# Recognizing the strands and helices of a UspA domain

A protein surface that combines β-strands, helices and loops sets a binder several chemical tasks at once. Backbone groups need hydrogen-bond partners, nonpolar side chains need neighbors of complementary shape, and charged groups must be compensated if they lose their water. A site on a UspA domain-containing protein from Aeromicrobium posed this problem for a 64-residue minibinder.

Target sequence: MTIAVAYRPDEFGRAALEWAAEHATTVDESIIVINISRGEPRLDAGFARGRDIQDMTEGLQSKGVSIEVRQTVGDNVSEAVLFEAEQAGATMIVVGIRRRSPVGKMLMGSVAQSILLDASVPVVAVKP

Starting binder sequence: MYIINPEEIPGVVVGITIKPDGRLEVELFDRNLQLLDLADFDIVIDDRAQTVTVNGVVFDMRKD

Predicted structure:
């Protein structure tokens, strides 16, 4: 079984990955970390540096977590995340969300919202 | 929180939280992710079976 993480190099992406890593160590599941840039990866703050992703995955692999990273470019980030998750056979997708508004609305970035609304598998929403 | 977009309940996003003691909490959202009033839905929670039913549609948390 495979858990997809919609990753960004920020507190939300890290929270999602942390949740996935804790879940994977208690079950026979693997993780695919999906990080998509719209284009110009060097200028895209949402696209992780290779060194940072490599350090992150090595840390988790040393704890016995089965993990794979996919970094690529896509015109529509949420569609690309959903496509990569489907191709990997993911049974769930983990995303980071902000907090709730005073009336309980979930607050998140547009990419995370699109993933949450359009996914064909369950989405786990986590707060940092 | 587990979020499910059931085709059987158009325009409704189902959020299910599993508490540490196994109890289930349910929240419903519209497609703008705003909370819906649960009083407008027929909701059954079965903590023992680990199911939530919304307007007759069953969500089995043991088989996700």
């Amino acid at each position: 079984m495979t858990i997809a993480v919609a990753y960004r190099p920020d507190e939300f992406g890290r929270a999602a990955l942390e949740w996935a890593a804790e879940h994977a160590t208690t079950v026979d599941e693997s993780i695919i970390v999906i990080n998509i840039s719209r284009g110009e990866p060097r200028l895209d703050a949402g696209f992780a540096r290779g060194r940072d992703i490599q350090d992150m995955t090595e840390g988790l692999q040393s704890k016995g977590v089965s993990i794979e990273v996919r970094q690529t470019v896509g015109d529509n980030v949420s569609e690309a995340v959903l496509f990569e998750a489907e191709q990997a056979g993911a049974t769930m997708i983990v995303v980071g969300i902000r907090r709730r508004s005073p009336v309980g609305k979930m607050l998140m970035g547009s990419v995370a919202q699109s993933i949450l609304l359009d996914a064909s598998v369950p989405v786990v929403a986590v707060k940092p | 929180m587990y979020i499910i977009n059931p085709e059987e309940i158009p325009g409704v996003v189902v959020g299910i939280t599993i508490k540490p003691d196994g109890r289930l909490e349910v929240e419903l959202f519209d497609r703008n992710l705003q909370l819906l009033d649960l009083a407008d839905f027929d909701i059954v929670i079965d903590d023992r079976a680990q199911t939530v039913t919304v307007n007759g549609v069953v969500f089995d948390m043991r088989k996700d």

All structures were generated by modelling, and all effects on binding were predicted from them rather than measured. Each variant was compared with its parent, the best design up to that point.

## The binder's first strand

The change I4→F was predicted to be beneficial. The starting design could not be placed reliably on the target, whereas this variant took up a defined position with F4 against target P122. Aromatic rings sit well on the nonpolar ring of proline, and this pairing may have helped locate the strand. F4 was carried forward.

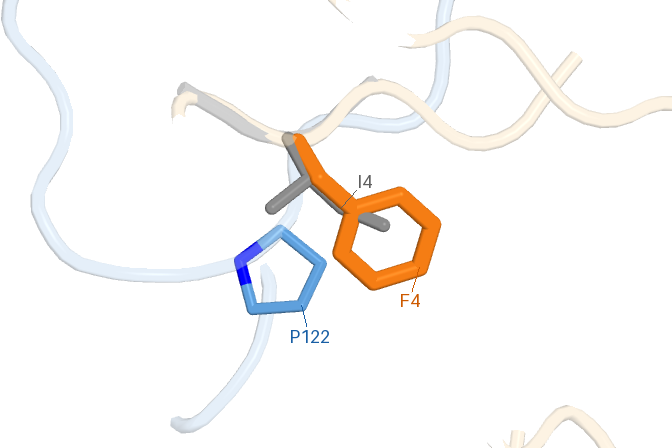
I4→F beside target P122, with the old side chain in gray, the new one in orange and the target residue in blue. Each close-up shows one of several predicted models, with close polar atoms joined by dashes; the text counts only contacts that most of the models share.

With M1→Q, predicted binding was greatly reduced. M1 had formed a main-chain hydrogen bond with target A125, but the glutamine variant had no dependable binding mode. Glutamine offers the same backbone groups, so that bond alone did not explain the loss.

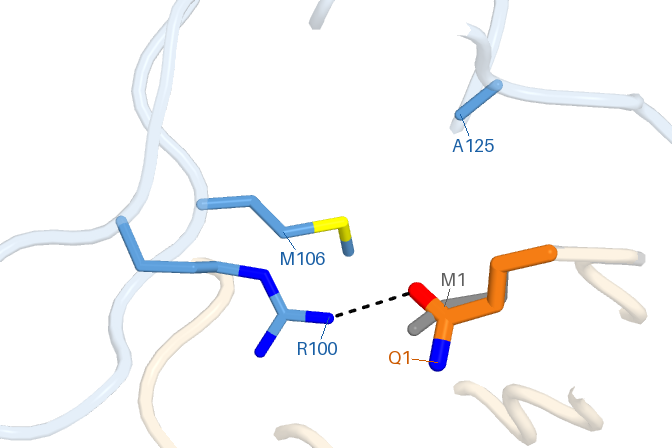
M1→Q with target R100, M106 and A125.

## The third strand and the target's R100

F29→L was computed to be unfavorable. The phenyl ring had rested against target R100 and M106, and with leucine the binder's placement became uncertain. A flat aromatic face can lie along both arginine and methionine, which a smaller, branched side chain probably did less well.

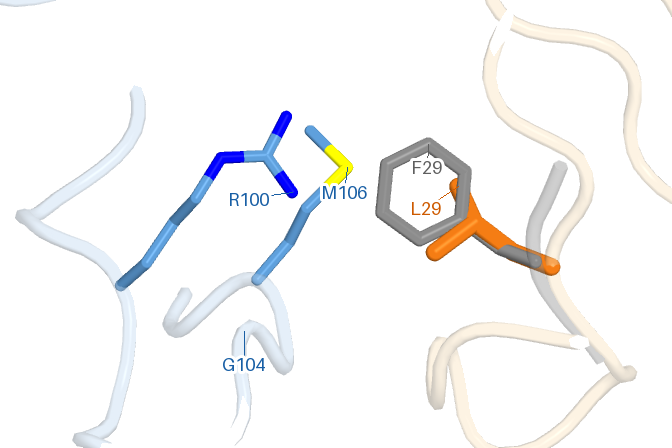
F29→L with target R100, G104 and M106.

Two positions earlier, E27→P was predicted to be severely damaging. The glutamate had formed a salt bridge with target R100, and no reliable complex emerged for the variant. Proline removes the charge, lacks a backbone NH and fits poorly within strands, so both the lost ion pair and a distorted strand could have contributed.

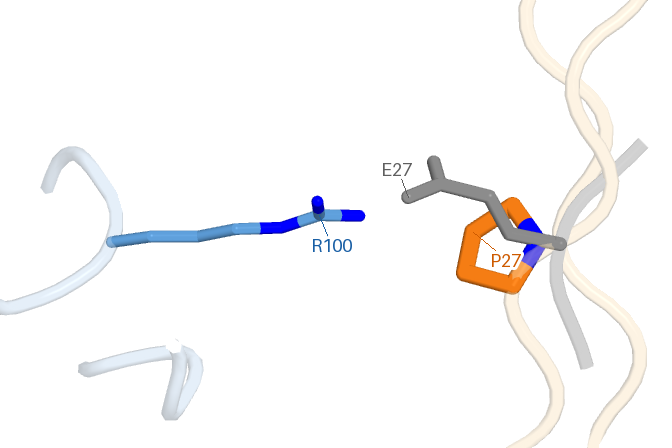
E27→P beside target R100.

Adding a hydroxyl through F29→Y reduced predicted binding. Tyrosine kept the packing against target R100 and M106 and added a hydrogen bond to R100, so the contacts gave no evident reason for the decline. One possibility is that the new bond did not repay the cost of taking the hydroxyl out of water. The parent retained E27 and F29.

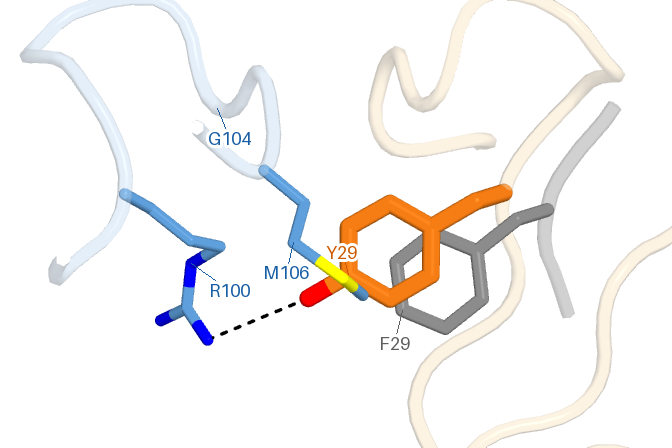
F29→Y with target R100, G104 and M106.

## The first loop and the C-terminus

N5→T, just past the first strand, was predicted to be neutral. Asparagine had hydrogen-bonded to the backbone of target L116, while threonine lay against L117 in the same target helix. A polar contact appeared to have been exchanged for a nonpolar one of similar worth, and N5 stayed.

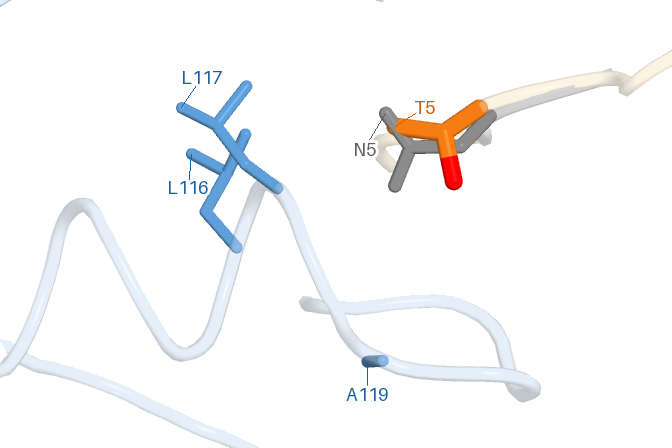
N5→T with target L116, L117 and A119.

At the C-terminus, D64→Y was predicted to be highly advantageous. Aspartate had only grazed target M92 and P122. Tyrosine packed against both, and its backbone formed a hydrogen bond to target H23. A broad ring probably suited this nonpolar patch better than a short, strongly hydrated carboxylate. This variant, carrying F4 and Y64, became the parent.

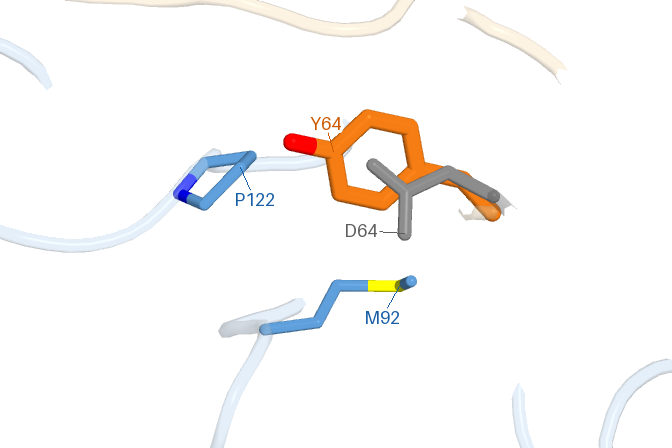
D64→Y with target M92 and P122.

## Side chains along the paired strands

The change I3→Y was computed to be strongly unfavorable. Isoleucine had nestled among target M106, L116 and V123 while pairing with the V123 backbone. Tyrosine preserved that pairing and the contacts with M106 and L116, packed against target A125 in place of V123, and hydrogen-bonded to target R100.

The effects also spread across the interface. Binder N5 gained a hydrogen bond to the backbone of target A119, but binder F29 lost its packing on target R100, and the backbones of binder N32 and L33 lost their bonds to target K105 and M106, respectively. The larger ring seemed to find room at the expense of the binder's fit elsewhere.

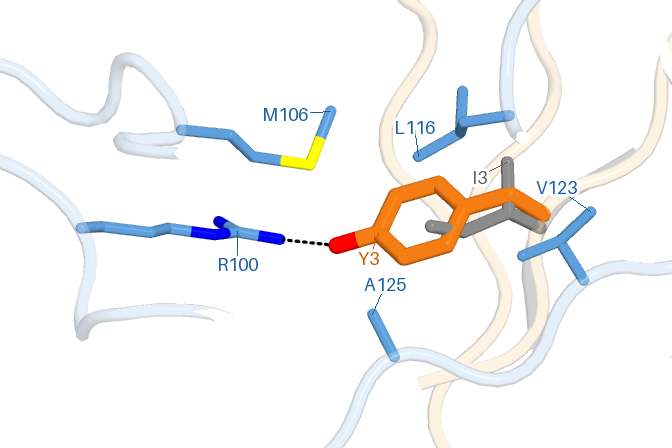
I3→Y with target R100, M106, L116, V123 and A125.

Predicted binding was sharply reduced by F4→N. With a small amide replacing the ring that had covered target P122, the binder no longer had a well-defined position. Isoleucine had left the same uncertainty in the starting design, suggesting that the ring's shape mattered as well as its nonpolar character.

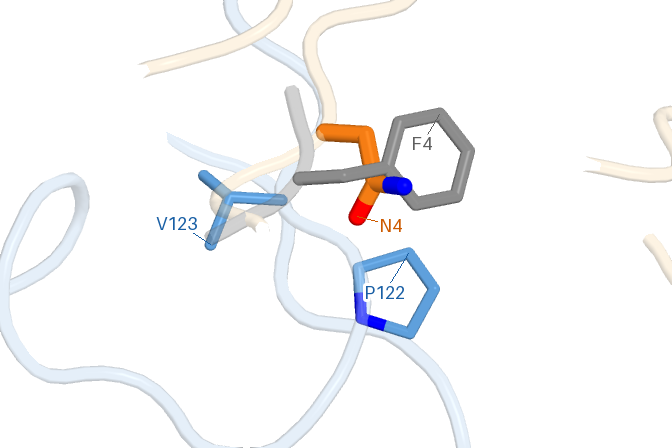
F4→N with target P122 and V123.

M1→V was predicted to be highly deleterious. Valine maintained the main-chain bond with target A125 and also packed against that residue, while binder L33 gained contact with target L116. These contacts did not account for the result. Since both polar glutamine and branched valine fared poorly, methionine's combination of length, flexibility and low polarity may have been important. The parent's first strand stayed as it was.

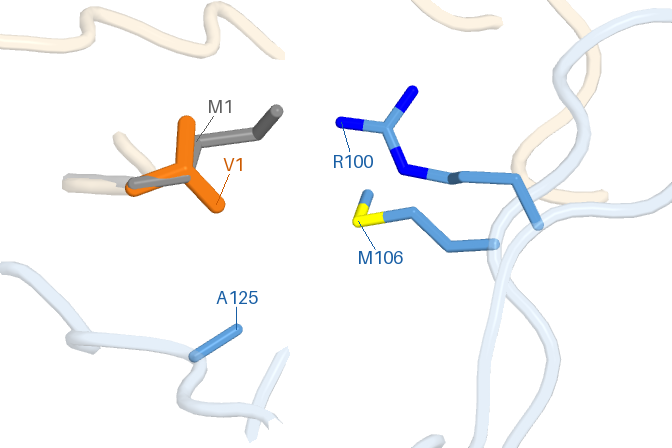
M1→V with target R100, M106 and A125.

## The third strand and its adjoining loop

In the loop after the third strand, Q34→Y was predicted to be very damaging. Glutamine had lain against target K105, and tyrosine reached both K105 and target V103. Meanwhile, binder R31 lost a salt bridge with target D118. The added packing may have been poor compensation for disturbing the loop.

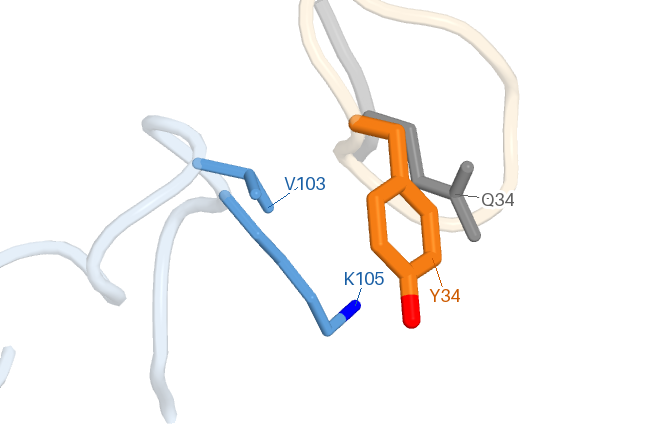
Q34→Y with target V103 and K105.

The neighboring change, L33→I, greatly reduced predicted binding. Leucine had paired its backbone with target M106 and fitted its side chain among target M106, M108 and Q113. The isoleucine variant could not be positioned with confidence. Because the two residues are isomers, shape was the likely cause: isoleucine branches next to the backbone, where it could hinder the loop's approach.

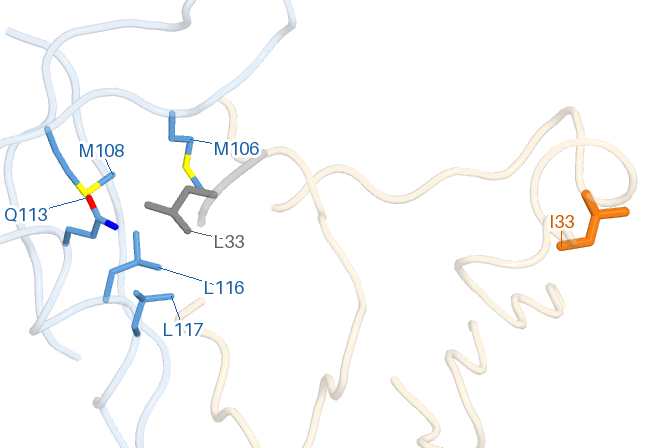
L33→I, with the variant overlaid on the parent's pose, among target M106, M108, Q113, L116 and L117.

Back on the strand, F29→I was computed to be highly unfavorable. Where phenylalanine had packed against target R100 and M106, isoleucine merely brushed M106. Binder L33 also lost its backbone bond and packing with target M106, and gained contact with target K105. This suggested that the ring helped hold the adjoining loop in register.

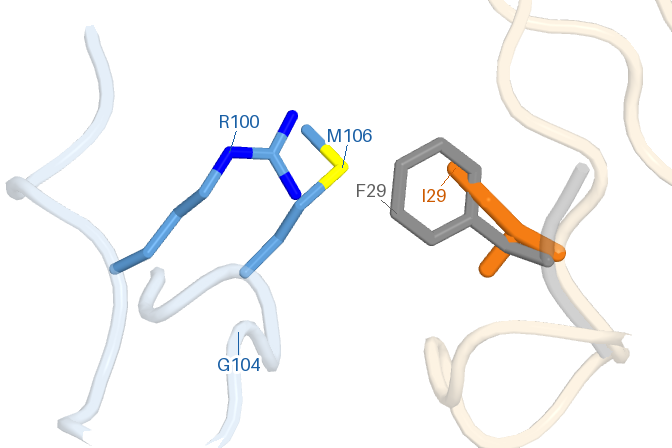
F29→I with target R100, G104 and M106.

F29→M was predicted to be deleterious. Methionine still packed against target M106 but no longer against R100, and binder L33 again gave up its hold on target M106 for contact with K105. A flexible chain apparently replaced only part of the ring's function. Together with the leucine, tyrosine and isoleucine variants, this pointed to a preference for an aromatic ring without a polar substituent. None of these strand or loop changes was kept.

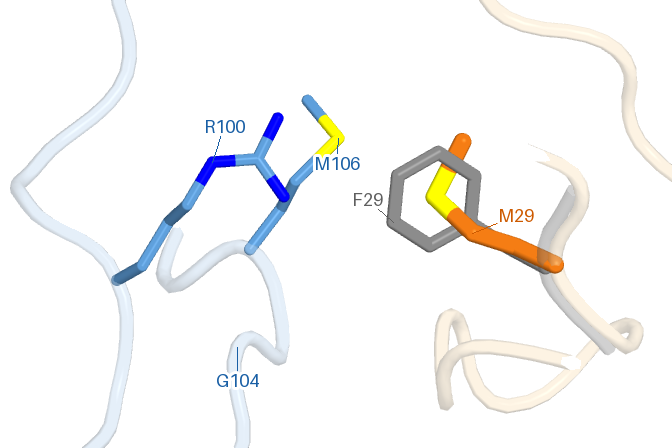
F29→M with target R100, G104 and M106.

## The helical face at the target's L116 and L117

With V13→L, in the binder's second strand, predicted binding was improved. Valine had scarcely reached target L116 and L117, whereas the longer leucine packed against both. Binder L33 gained contact with target L116, and the backbone of binder R31 formed a hydrogen bond to target Q113.

Binder N5 shifted its hydrogen bond from the backbone of target L116 to that of L117 and ceased to pack against L117, while binder I3 lost its packing on target V123. Better coverage of the helix's leucines probably outweighed these losses. L13 joined the parent.

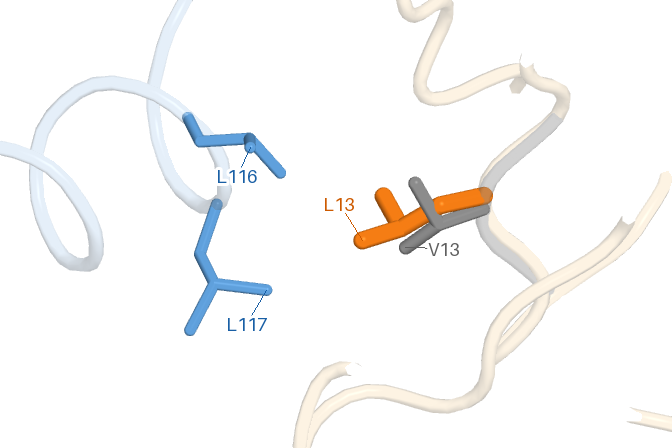
V13→L with target L116 and L117.

L33→F was computed to be unfavorable. Phenylalanine retained leucine's backbone bond with target M106 and its packing on target M106, M108, Q113 and L116, and it also reached L117. However, binder L13 lost contact with target L116, and binder R31 lost its bond to target Q113. The ring may have crowded an already filled space, and L33 was kept.

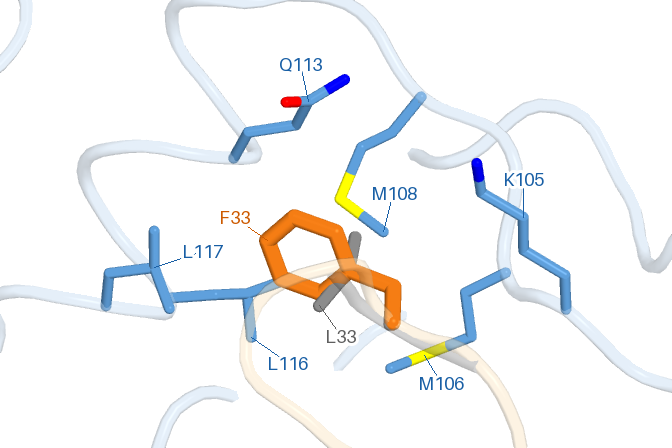
L33→F with target K105, M106, M108, Q113, L116 and L117.

## The interface as a whole

The best design combined I4→F, V13→L and D64→Y. Its predicted binding was greatly improved over that of the start, and its interface was modelled with confidence.

Final binder sequence: MYIFNPEEIPGVLVGITIKPDGRLEVELFDRNLQLLDLADFDIVIDDRAQTVTVNGVVFDMRKY

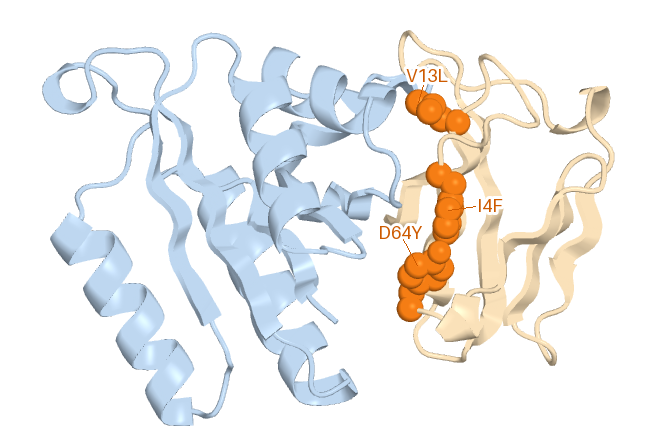
The final complex, with the target in pale blue, the binder in pale orange and the side chains that differ from the start as orange spheres.

The predictions favored a binder held by backbone pairing in two regions: its first strand with target V123 and A125, and its loop at L33 with target M106. Along the first strand they preferred methionine at position 1, which lay against target M106 in the final complex, compact isoleucine at 3, and an aromatic ring at 4 over target P122. Binder Y2 packed against target W19 and V124 but was never varied.

Elsewhere, the predictions favored tyrosine at 64 for target M92 and P122, leucine at 13 to reach the target helix, glutamate at 27 opposite target R100, and phenylalanine at 29 across target R100 and M106. The adjoining loop did best with leucine at 33 and glutamine at 34, while position 5 accepted either asparagine or threonine.

They disfavored amides at 1 and 4, β-branching at 1, 29 and 33, proline at 27, every tested replacement of F29, and aromatic bulk at 3, 33 and 34. Larger side chains were predicted to help where nonpolar target surface had been barely within reach, but often to hurt where the existing residue already made close contact.